# Nanobody edits against a DUF4440 domain-containing protein

The target is a DUF4440 domain-containing protein from Alphaproteobacteria.

Target sequence: MSLSQPAELPRTFAVLWGARDALGLSQLFVEDGELLSLTGGAAQGRAAIAELMAGEFAGAFQRARLVTGRTRLRPIGSAVTVLMQRFVLSGLVDEAGQDAGRIGAVLCATLERLGPEDWQIVTAQFVVES

Starting nanobody, numbered sequentially: QVQLVESGGALVQPGGSLRLSCAASGFISGIHMVRWYRQAPGKEREWVAGIDKIFGDKSYEDSVEGRFTISRDDARNTVYLQMNSLKPEDTAVYYCAALVFFFGGYFETYWGQGTQVTVSS

The two are predicted to dock like this:
């Protein structure tokens, strides 16, 4: 699965994330793509990304919801775009299972164009806003 | 390393009011949420109210909703609990707790030493 343009990433990511679709999320990346997740996990390659995210959905994010905020795009030539996407992650729980509210996070994604309407994530990193 | 100091606990009559303060120091930029808990003699510690740092969302335990108000003063790094219409059953040691969200996605909780609230006629 690929994005026809970088601007589609925020909505596509949020939809797949809400569906707990770890495989779909991993397919937004190039085959050897890299993810640094909010839980401090690091994954290289689609299989590892899918495994990392599935684990997060079964654990730390089992009740979490991800809502899109402001998007900023920075094209670098015609073949690369850096995307900074603010998300709000709500429904967090602490170790005792008590509601811990929500956090803000920024996804920094570098996308590469592989064809006229074929963009994929090369690397992505989450940063917690404080 | 977050340090919390509660103050404002006192003896008050039923129907009275108190304002508790929770002053934070140390690694305060990492605080995600501040909560108030209370513990009556012979009982388990129970959650009372919470406020998050970024969004200002407030939440309350059912028995205090409408009577207690949590608020914050970011300039003083202090969270308050305004307690109105106090009842004898509100008698407890009140604790503030700071939840810190660390890289790695876990919460760590830091506790104050507590402040005594006694409601008696």
């Amino acid at each position: 699965m690929s994005l026809s343009q970088p601007a589609e990433l925020p909505r596509t990511f949020a939809v797949l994330w809400g569906a707990r679709d770890a495989l779909g999320l991993s397919q937004l990346f190039v085959e050897d793509g890299e993810l640094l997740s909010l839980t401090g996990g690091a994954a290289q390659g689609r299989a590892a990304i899918a495994e990392l995210m599935a684990g997060e959905f079964a654990g730390a994010f089992q009740r979490a919801r991800l809502v899109t905020g402001r998007t900023r795009l920075r094209p670098i030539g015609s073949a690369v775009t850096v995307l900074m996407q603010r998300f709000v992650l709500s429904g967090l729980v602490d170790e005792a299972g008590q509601d811990a509210g929500r956090i803000g996070a920024v996804l920094c994604a570098t996308l590469e164009r592989l064809g006229p309407e074929d963009w994929q994530i090369v690397t992505a990193q989450f940063v917690v806003e404080s | 390393q977050v340090q919390l100091v509660e103050s404002g606990g006192a003896l008050v009559q039923p129907g009275g009011s108190l304002r508790l303060s929770c002053a934070a120091s140390g690694f305060i930029s990492g605080i995600h949420m501040v909560r108030w808990y209370r513990q009556a003699p012979g009982k388990e510690r129970e959650w009372v109210a919470g406020i998050d740092k970024i969004f200002g969302d407030k939440s309350y335990e059912d028995s205090v909703e409408g009577r207690f108000t949590i608020s914050r003063d970011d300039a003083r790094n202090t969270v308050y609990l305004q307690m109105n219409s106090l009842k004898p059953e509100d008698t407890a040691v009140y604790y503030c707790a700071a939840l810190v969200f660390f890289f790695g996605g876990y919460f760590e909780t830091y506790w104050g030493q507590g402040t005594q609230v006694t409601v008696s006629s």

All structures and outcomes here are computed predictions, untested by experiment.

## Proline in place of Ser29

The binder's Ser29, in CDR1, only grazes target Ser130. Suppose proline were present. Would predicted binding be poorer?

Prediction: Yes, poorer, so the starting design remains the running best. No reliable pose emerges. So faint a contact hardly explains the loss, though proline may distort the loop.

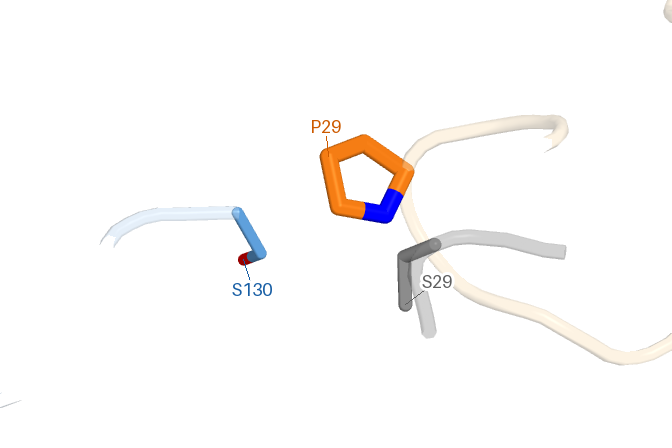
Proline (orange) in place of Ser29 (gray), overlaid on the earlier pose beside target Ser130 (blue). Only one of the repeated predictions is pictured each time, with dashes for its possible hydrogen bonds; only those that persist from model to model count as bonds in the text.

## Glutamines in place of Arg35 and Asp57

Arg35 in CDR1 forms a salt bridge with target Asp94, rests against Gln98 and hydrogen-bonds to the Asp99 backbone. Asp57 in CDR2 pairs with target Arg102. Does a mutant with glutamine at both positions gain or lose predicted affinity?

Prediction: It loses a great deal and cannot be placed confidently on the target. Neutral glutamine cannot form either salt bridge, a likely cause, although the two edits' effects cannot be separated.

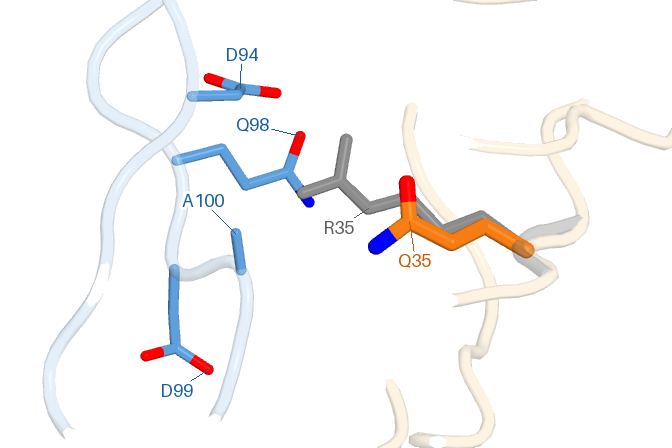
Glutamine in place of Arg35, overlaid on the earlier pose near target Asp94, Gln98 and Asp99.

## Aspartate in place of His32, leucine in place of Gly105

His32 in CDR1 hydrogen-bonds to the target's Ala100 backbone and touches its Ile103. Gly105 in CDR3 brushes target Thr39. Do these edits reduce modelled affinity?

Prediction: Yes, they reduce it, and the pose becomes uncertain. Aspartate may forfeit the hydrogen bond, or leucine may fit poorly beside target Thr39.

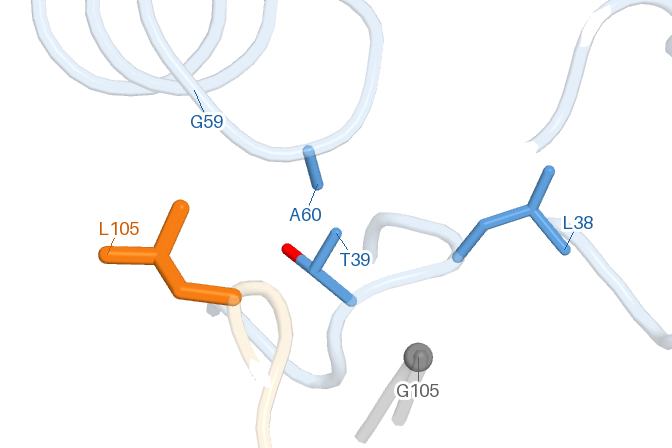
Leucine in place of Gly105, overlaid on the earlier pose near target Leu38, Thr39 and Ala60.

## Glutamine in place of Asp52

Asp52 in CDR2 scarcely reaches target Arg102. Does glutamine enhance predicted binding?

Prediction: Yes, it does, and this mutant becomes the running best. Gln52 lies against target Arg102 and hydrogen-bonds to its backbone, while binder His32 loses contact with target Ile103. The longer, neutral side chain probably reaches a backbone partner that aspartate could not use.

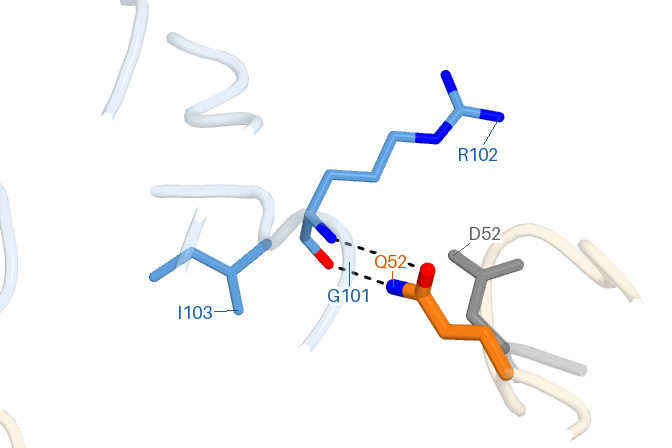
Glutamine in place of Asp52, with target Gly101, Arg102 and Ile103.

## Arginine in place of Gly104

Gly104 in CDR3 makes only glancing contact with target Thr39. Would you keep the arginine mutant or drop it?

Prediction: Either way; computed binding hardly shifts, and the running best retains glycine. Arginine also just skims target Thr39, apparently finding no partner for its charge. Binder Tyr106 gains contact with target Glu95, to no evident benefit.

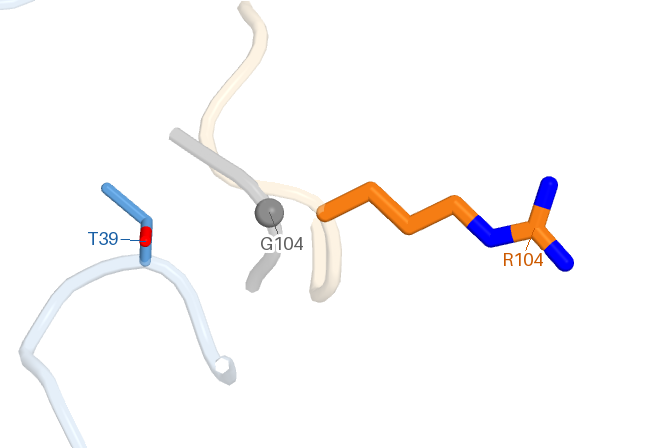
Arginine in place of Gly104, beside target Thr39.

## Lysine in place of Met33

Met33 in CDR1 rests on target Ala100. Suppose lysine were present. Would the nanobody be a poorer binder in the model?

Prediction: Yes, a poorer one. Lysine keeps the contact and even adds a salt bridge and a backbone hydrogen bond with target Asp99, but binder Phe101 comes away from target Ile103. That loss, plus the cost of stripping water from a charge, may outweigh the new bonds.

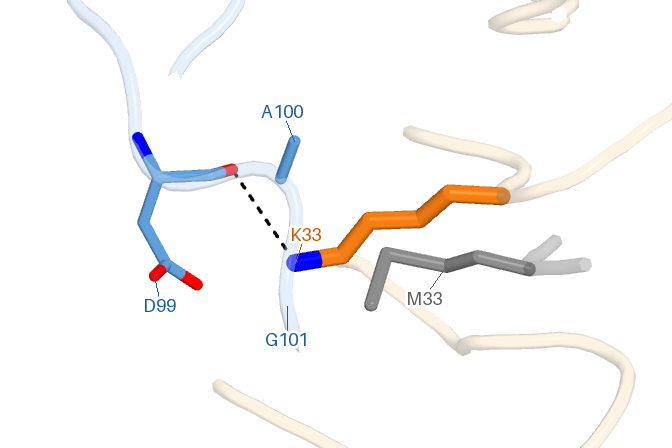
Lysine in place of Met33, with target Asp99, Ala100 and Gly101.

## Phenylalanine in place of Ser29, leucine in place of Phe103

In the running best, Ser29 has no lasting target contact, while Phe103 in CDR3 covers target Gly40. Tell me whether this mutant gains or loses predicted affinity.

Prediction: It loses heavily, with no dependable pose. Leucine may cover the glycine less well than a flat ring, or the bulk at position 29 may disturb CDR1.

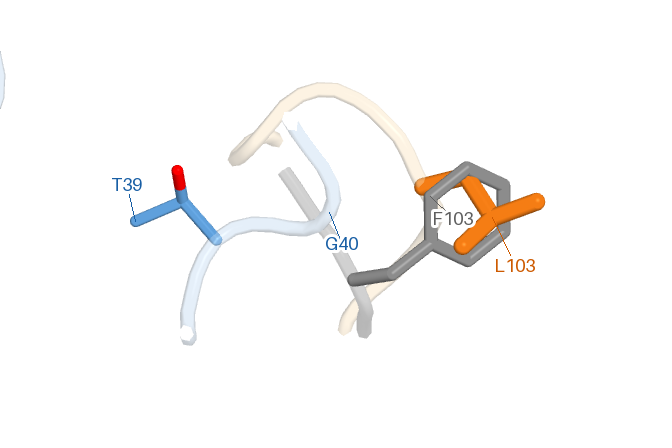
Leucine in place of Phe103, overlaid on the earlier pose near target Thr39 and Gly40.

## Tryptophan in place of Gln52, aspartate in place of Phe107

Binder Gln52 holds the backbone of target Arg102. Phe107 in CDR3 nestles among target Leu92, Val93, Asp94 and Ala100, its backbone hydrogen-bonding to Glu95. Do these edits reduce expected affinity?

Prediction: Yes, sharply, and no convincing complex forms. Aspartate would bring negative charge to a hydrophobic patch bordered by acids, while tryptophan would remove glutamine's hydrogen-bonding amide. Either could be responsible.

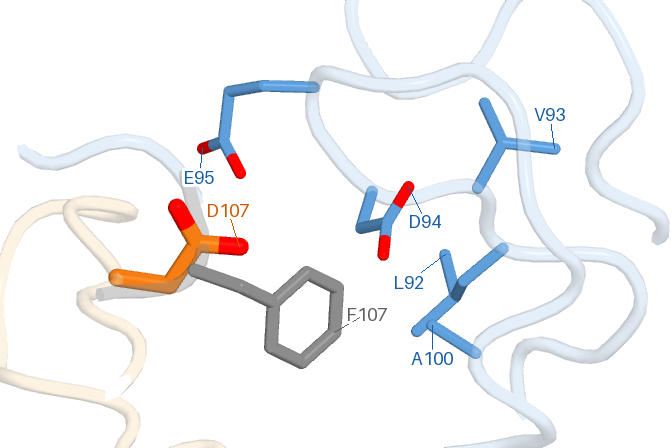
Aspartate in place of Phe107, overlaid on the earlier pose near target Leu92, Asp94, Glu95 and Ala100.

## Lysine in place of Arg35, serine in place of Gly104

Binder Arg35 pairs with target Asp94 and hydrogen-bonds to Gln98 and the Asp99 backbone. Binder Gly104 grazes target Thr39. Does this mutant enhance modelled binding?

Prediction: No, it greatly reduces it, leaving the pose unresolved. Lysine keeps the charge but lacks arginine's branched set of hydrogen-bond donors. It is the likelier cause, since position 104 tolerated arginine, but serine cannot be excluded.

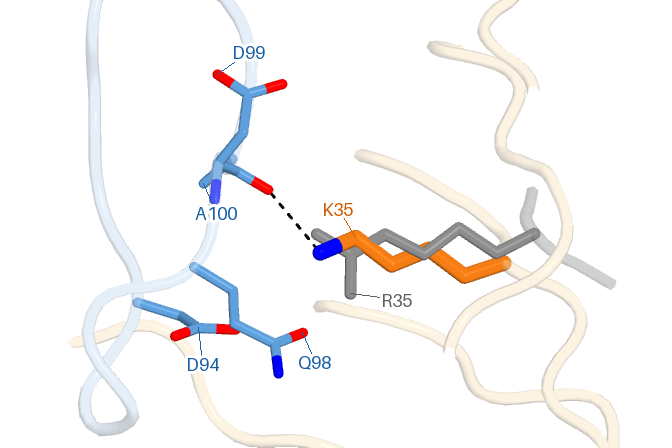
Lysine in place of Arg35, with target Asp94, Gln98 and Asp99.

## Tryptophan in place of Asp57

Binder Asp57 forms a salt bridge with target Arg102. Would you keep the tryptophan mutant or drop it?

Prediction: Drop it; predicted binding suffers badly, and no trustworthy pose remains. This single edit suggests that the charge pair matters, although tryptophan's bulk could also interfere.

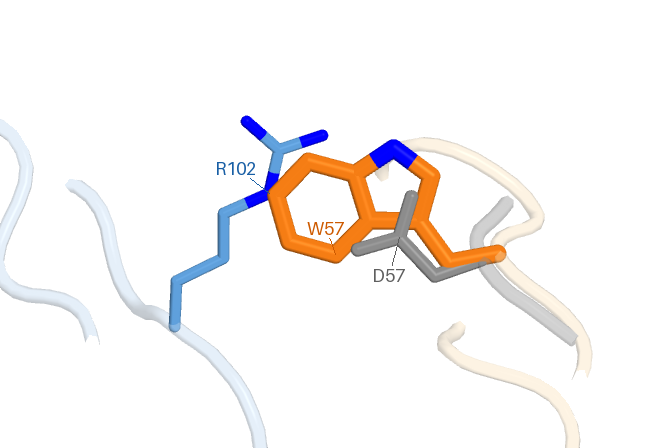
Tryptophan in place of Asp57, overlaid on the earlier pose beside target Arg102.

## Leucine in place of Tyr106

Tyr106 in CDR3 lightly brushes target Glu95. Suppose leucine were present. Would computed binding be poorer?

Prediction: No, better, and Leu106 joins Gln52 in the running best. Leucine settles against target Leu92, while binder Phe107 gives up its packing against target Val93 and Asp94. A compact hydrophobic side chain seems to suit this nonpolar spot better than tyrosine.

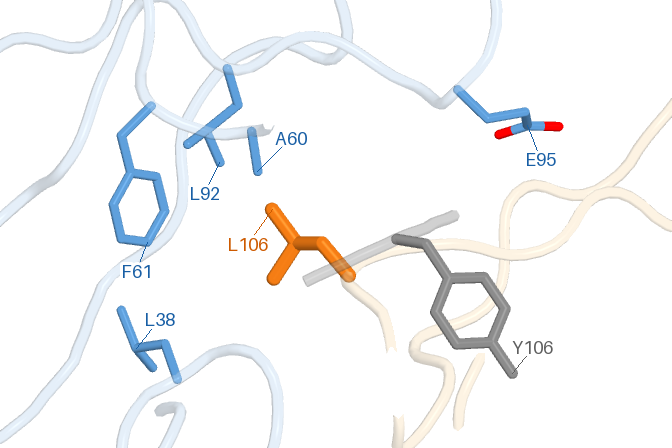
Leucine in place of Tyr106, with target Leu38, Phe61, Leu92 and Glu95.

## Lysine in place of Met33, arginine in place of Ile54

Binder Met33 touches target Ala100, and Ile54 in CDR2 leans on target Ser130. Does this mutant gain or lose predicted affinity?

Prediction: It loses affinity. Lys33 forms a salt bridge with target Asp99, and Arg54 forms one with target Glu129 while hydrogen-bonding to the Ser130 backbone. However, position 33 leaves target Ala100, and binder Gly105 loses a backbone hydrogen bond that the running best makes with target Thr39. Lysine was already unfavorable alone, so arginine's own effect is unclear.

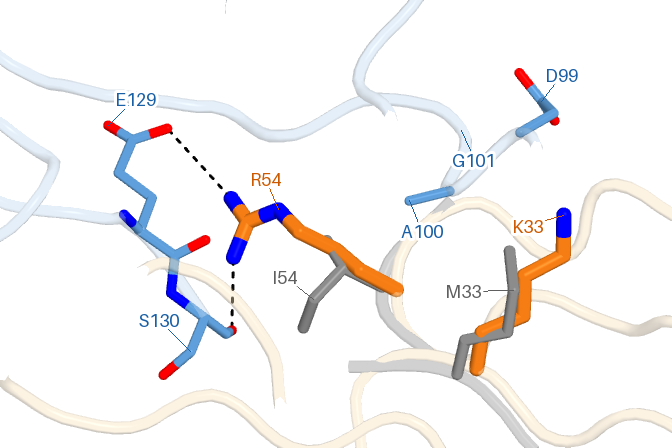
Arginine in place of Ile54 and lysine in place of Met33, with target Asp99, Ala100, Glu129 and Ser130.

## Alanine in place of Phe102, lysine in place of Gly105

In CDR3, Phe102 has no consistent target contact, and Gly105 bonds backbone to backbone with target Thr39. Do these edits reduce modelled affinity?

Prediction: No, they raise it, and both enter the running best. Lys105 preserves the backbone bond and lies against target Glu95, forming a salt bridge. That plausibly explains the gain, but Ala102, though also without steady contact, may contribute by reshaping the loop.

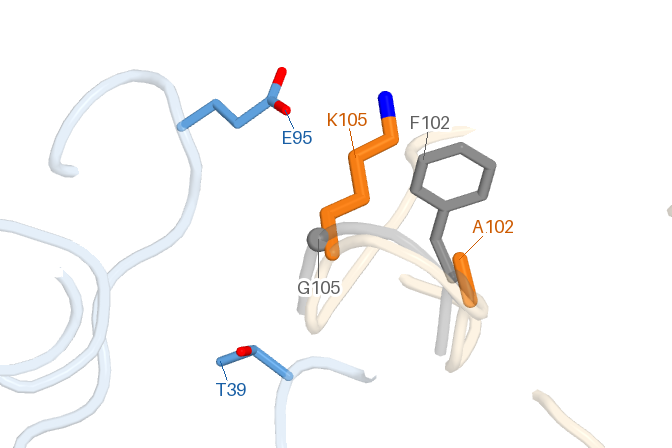
Lysine in place of Gly105 and alanine in place of Phe102, with target Thr39 and Glu95.

## Proline in place of Phe55, leucine in place of Phe101

Phe55 in CDR2 lies across target Arg102 and Ile103. Phe101 in CDR3 spans target Ile103 and Val128. Does this mutant enhance predicted binding?

Prediction: No, it reduces it. Pro55 retains only target Arg102, Leu101 scarcely reaches target Val128, and binder Gln52 loses contact with target Gly101. Both edits uncover target Ile103, which probably costs hydrophobic packing.

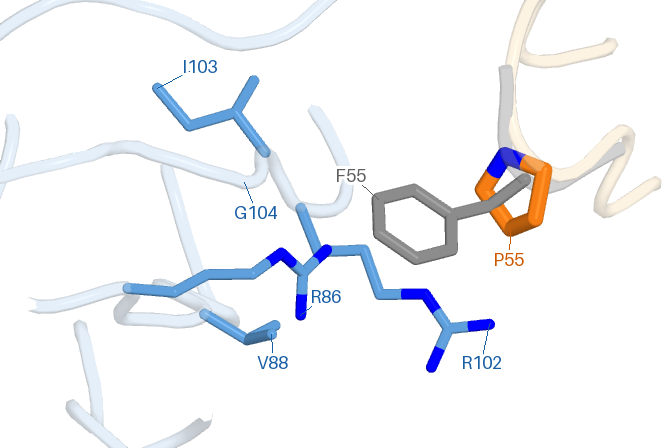
Proline in place of Phe55, with target Val88, Arg102 and Ile103.

## Lysine in place of Met33, proline in place of Phe101

Binder Met33 sits against target Ala100, and binder Phe101 against target Ile103 and Val128. Would you keep this mutant or drop it?

Prediction: Drop it; expected binding suffers severely, with no credible pose. Proline may compound lysine's earlier penalty by removing the ring and constraining CDR3.

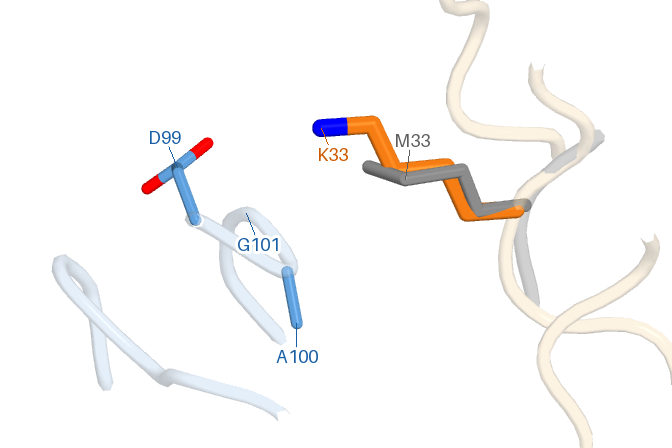
Lysine in place of Met33, near target Asp99, Ala100 and Gly101.

## Isoleucine in place of Phe101

The ring of binder Phe101 bridges target Ile103 and Val128. Suppose isoleucine were present. Would predicted binding be poorer?

Prediction: Yes, poorer. Isoleucine keeps target Val128 but misses Ile103, and binder Gln52 again parts from target Gly101. Hydrophobicity alone appears insufficient without the ring's reach.

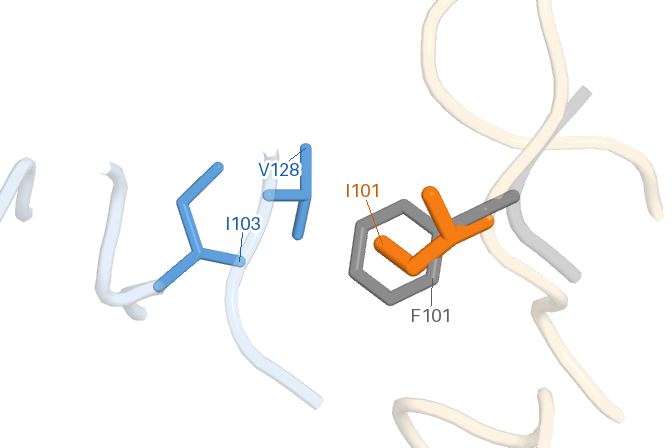
Isoleucine in place of Phe101, with target Ile103 and Val128.

## What the target wants from a binder

The overall best carries glutamine in place of Asp52, alanine in place of Phe102, lysine in place of Gly105 and leucine in place of Tyr106. It is predicted to bind far better than the start, with moderate confidence in its interface.

Final nanobody: QVQLVESGGALVQPGGSLRLSCAASGFISGIHMVRWYRQAPGKEREWVAGIQKIFGDKSYEDSVEGRFTISRDDARNTVYLQMNSLKPEDTAVYYCAALVFAFGKLFETYWGQGTQVTVSS

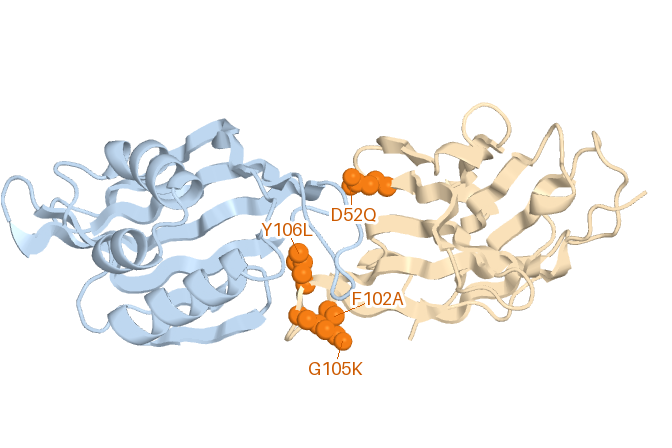
The final complex, with the target pale blue, the binder pale orange and the changed side chains as orange spheres.

The predictions favor precisely placed polar side chains on the binder: arginine at 35 for target Asp94, Gln98 and Asp99, aspartate at 57 for target Arg102, and glutamine at 52 for that arginine's backbone. Lysine at 105, facing target Glu95, is favored in combination with alanine at 102.

They also favor hydrophobic cover: methionine at 33 on target Ala100, leucine at 106 and phenylalanine at 107 around target Leu92, and aromatic rings at 101 and probably 55 over target Ile103. The evidence for positions 55 and 107 rests on contacts and paired edits.

They argue against replacing binder Arg35 or Asp57, shrinking Phe101, or placing proline at 29 or lysine at 33. A new salt bridge is not expected to help when it displaces useful packing or a backbone hydrogen bond.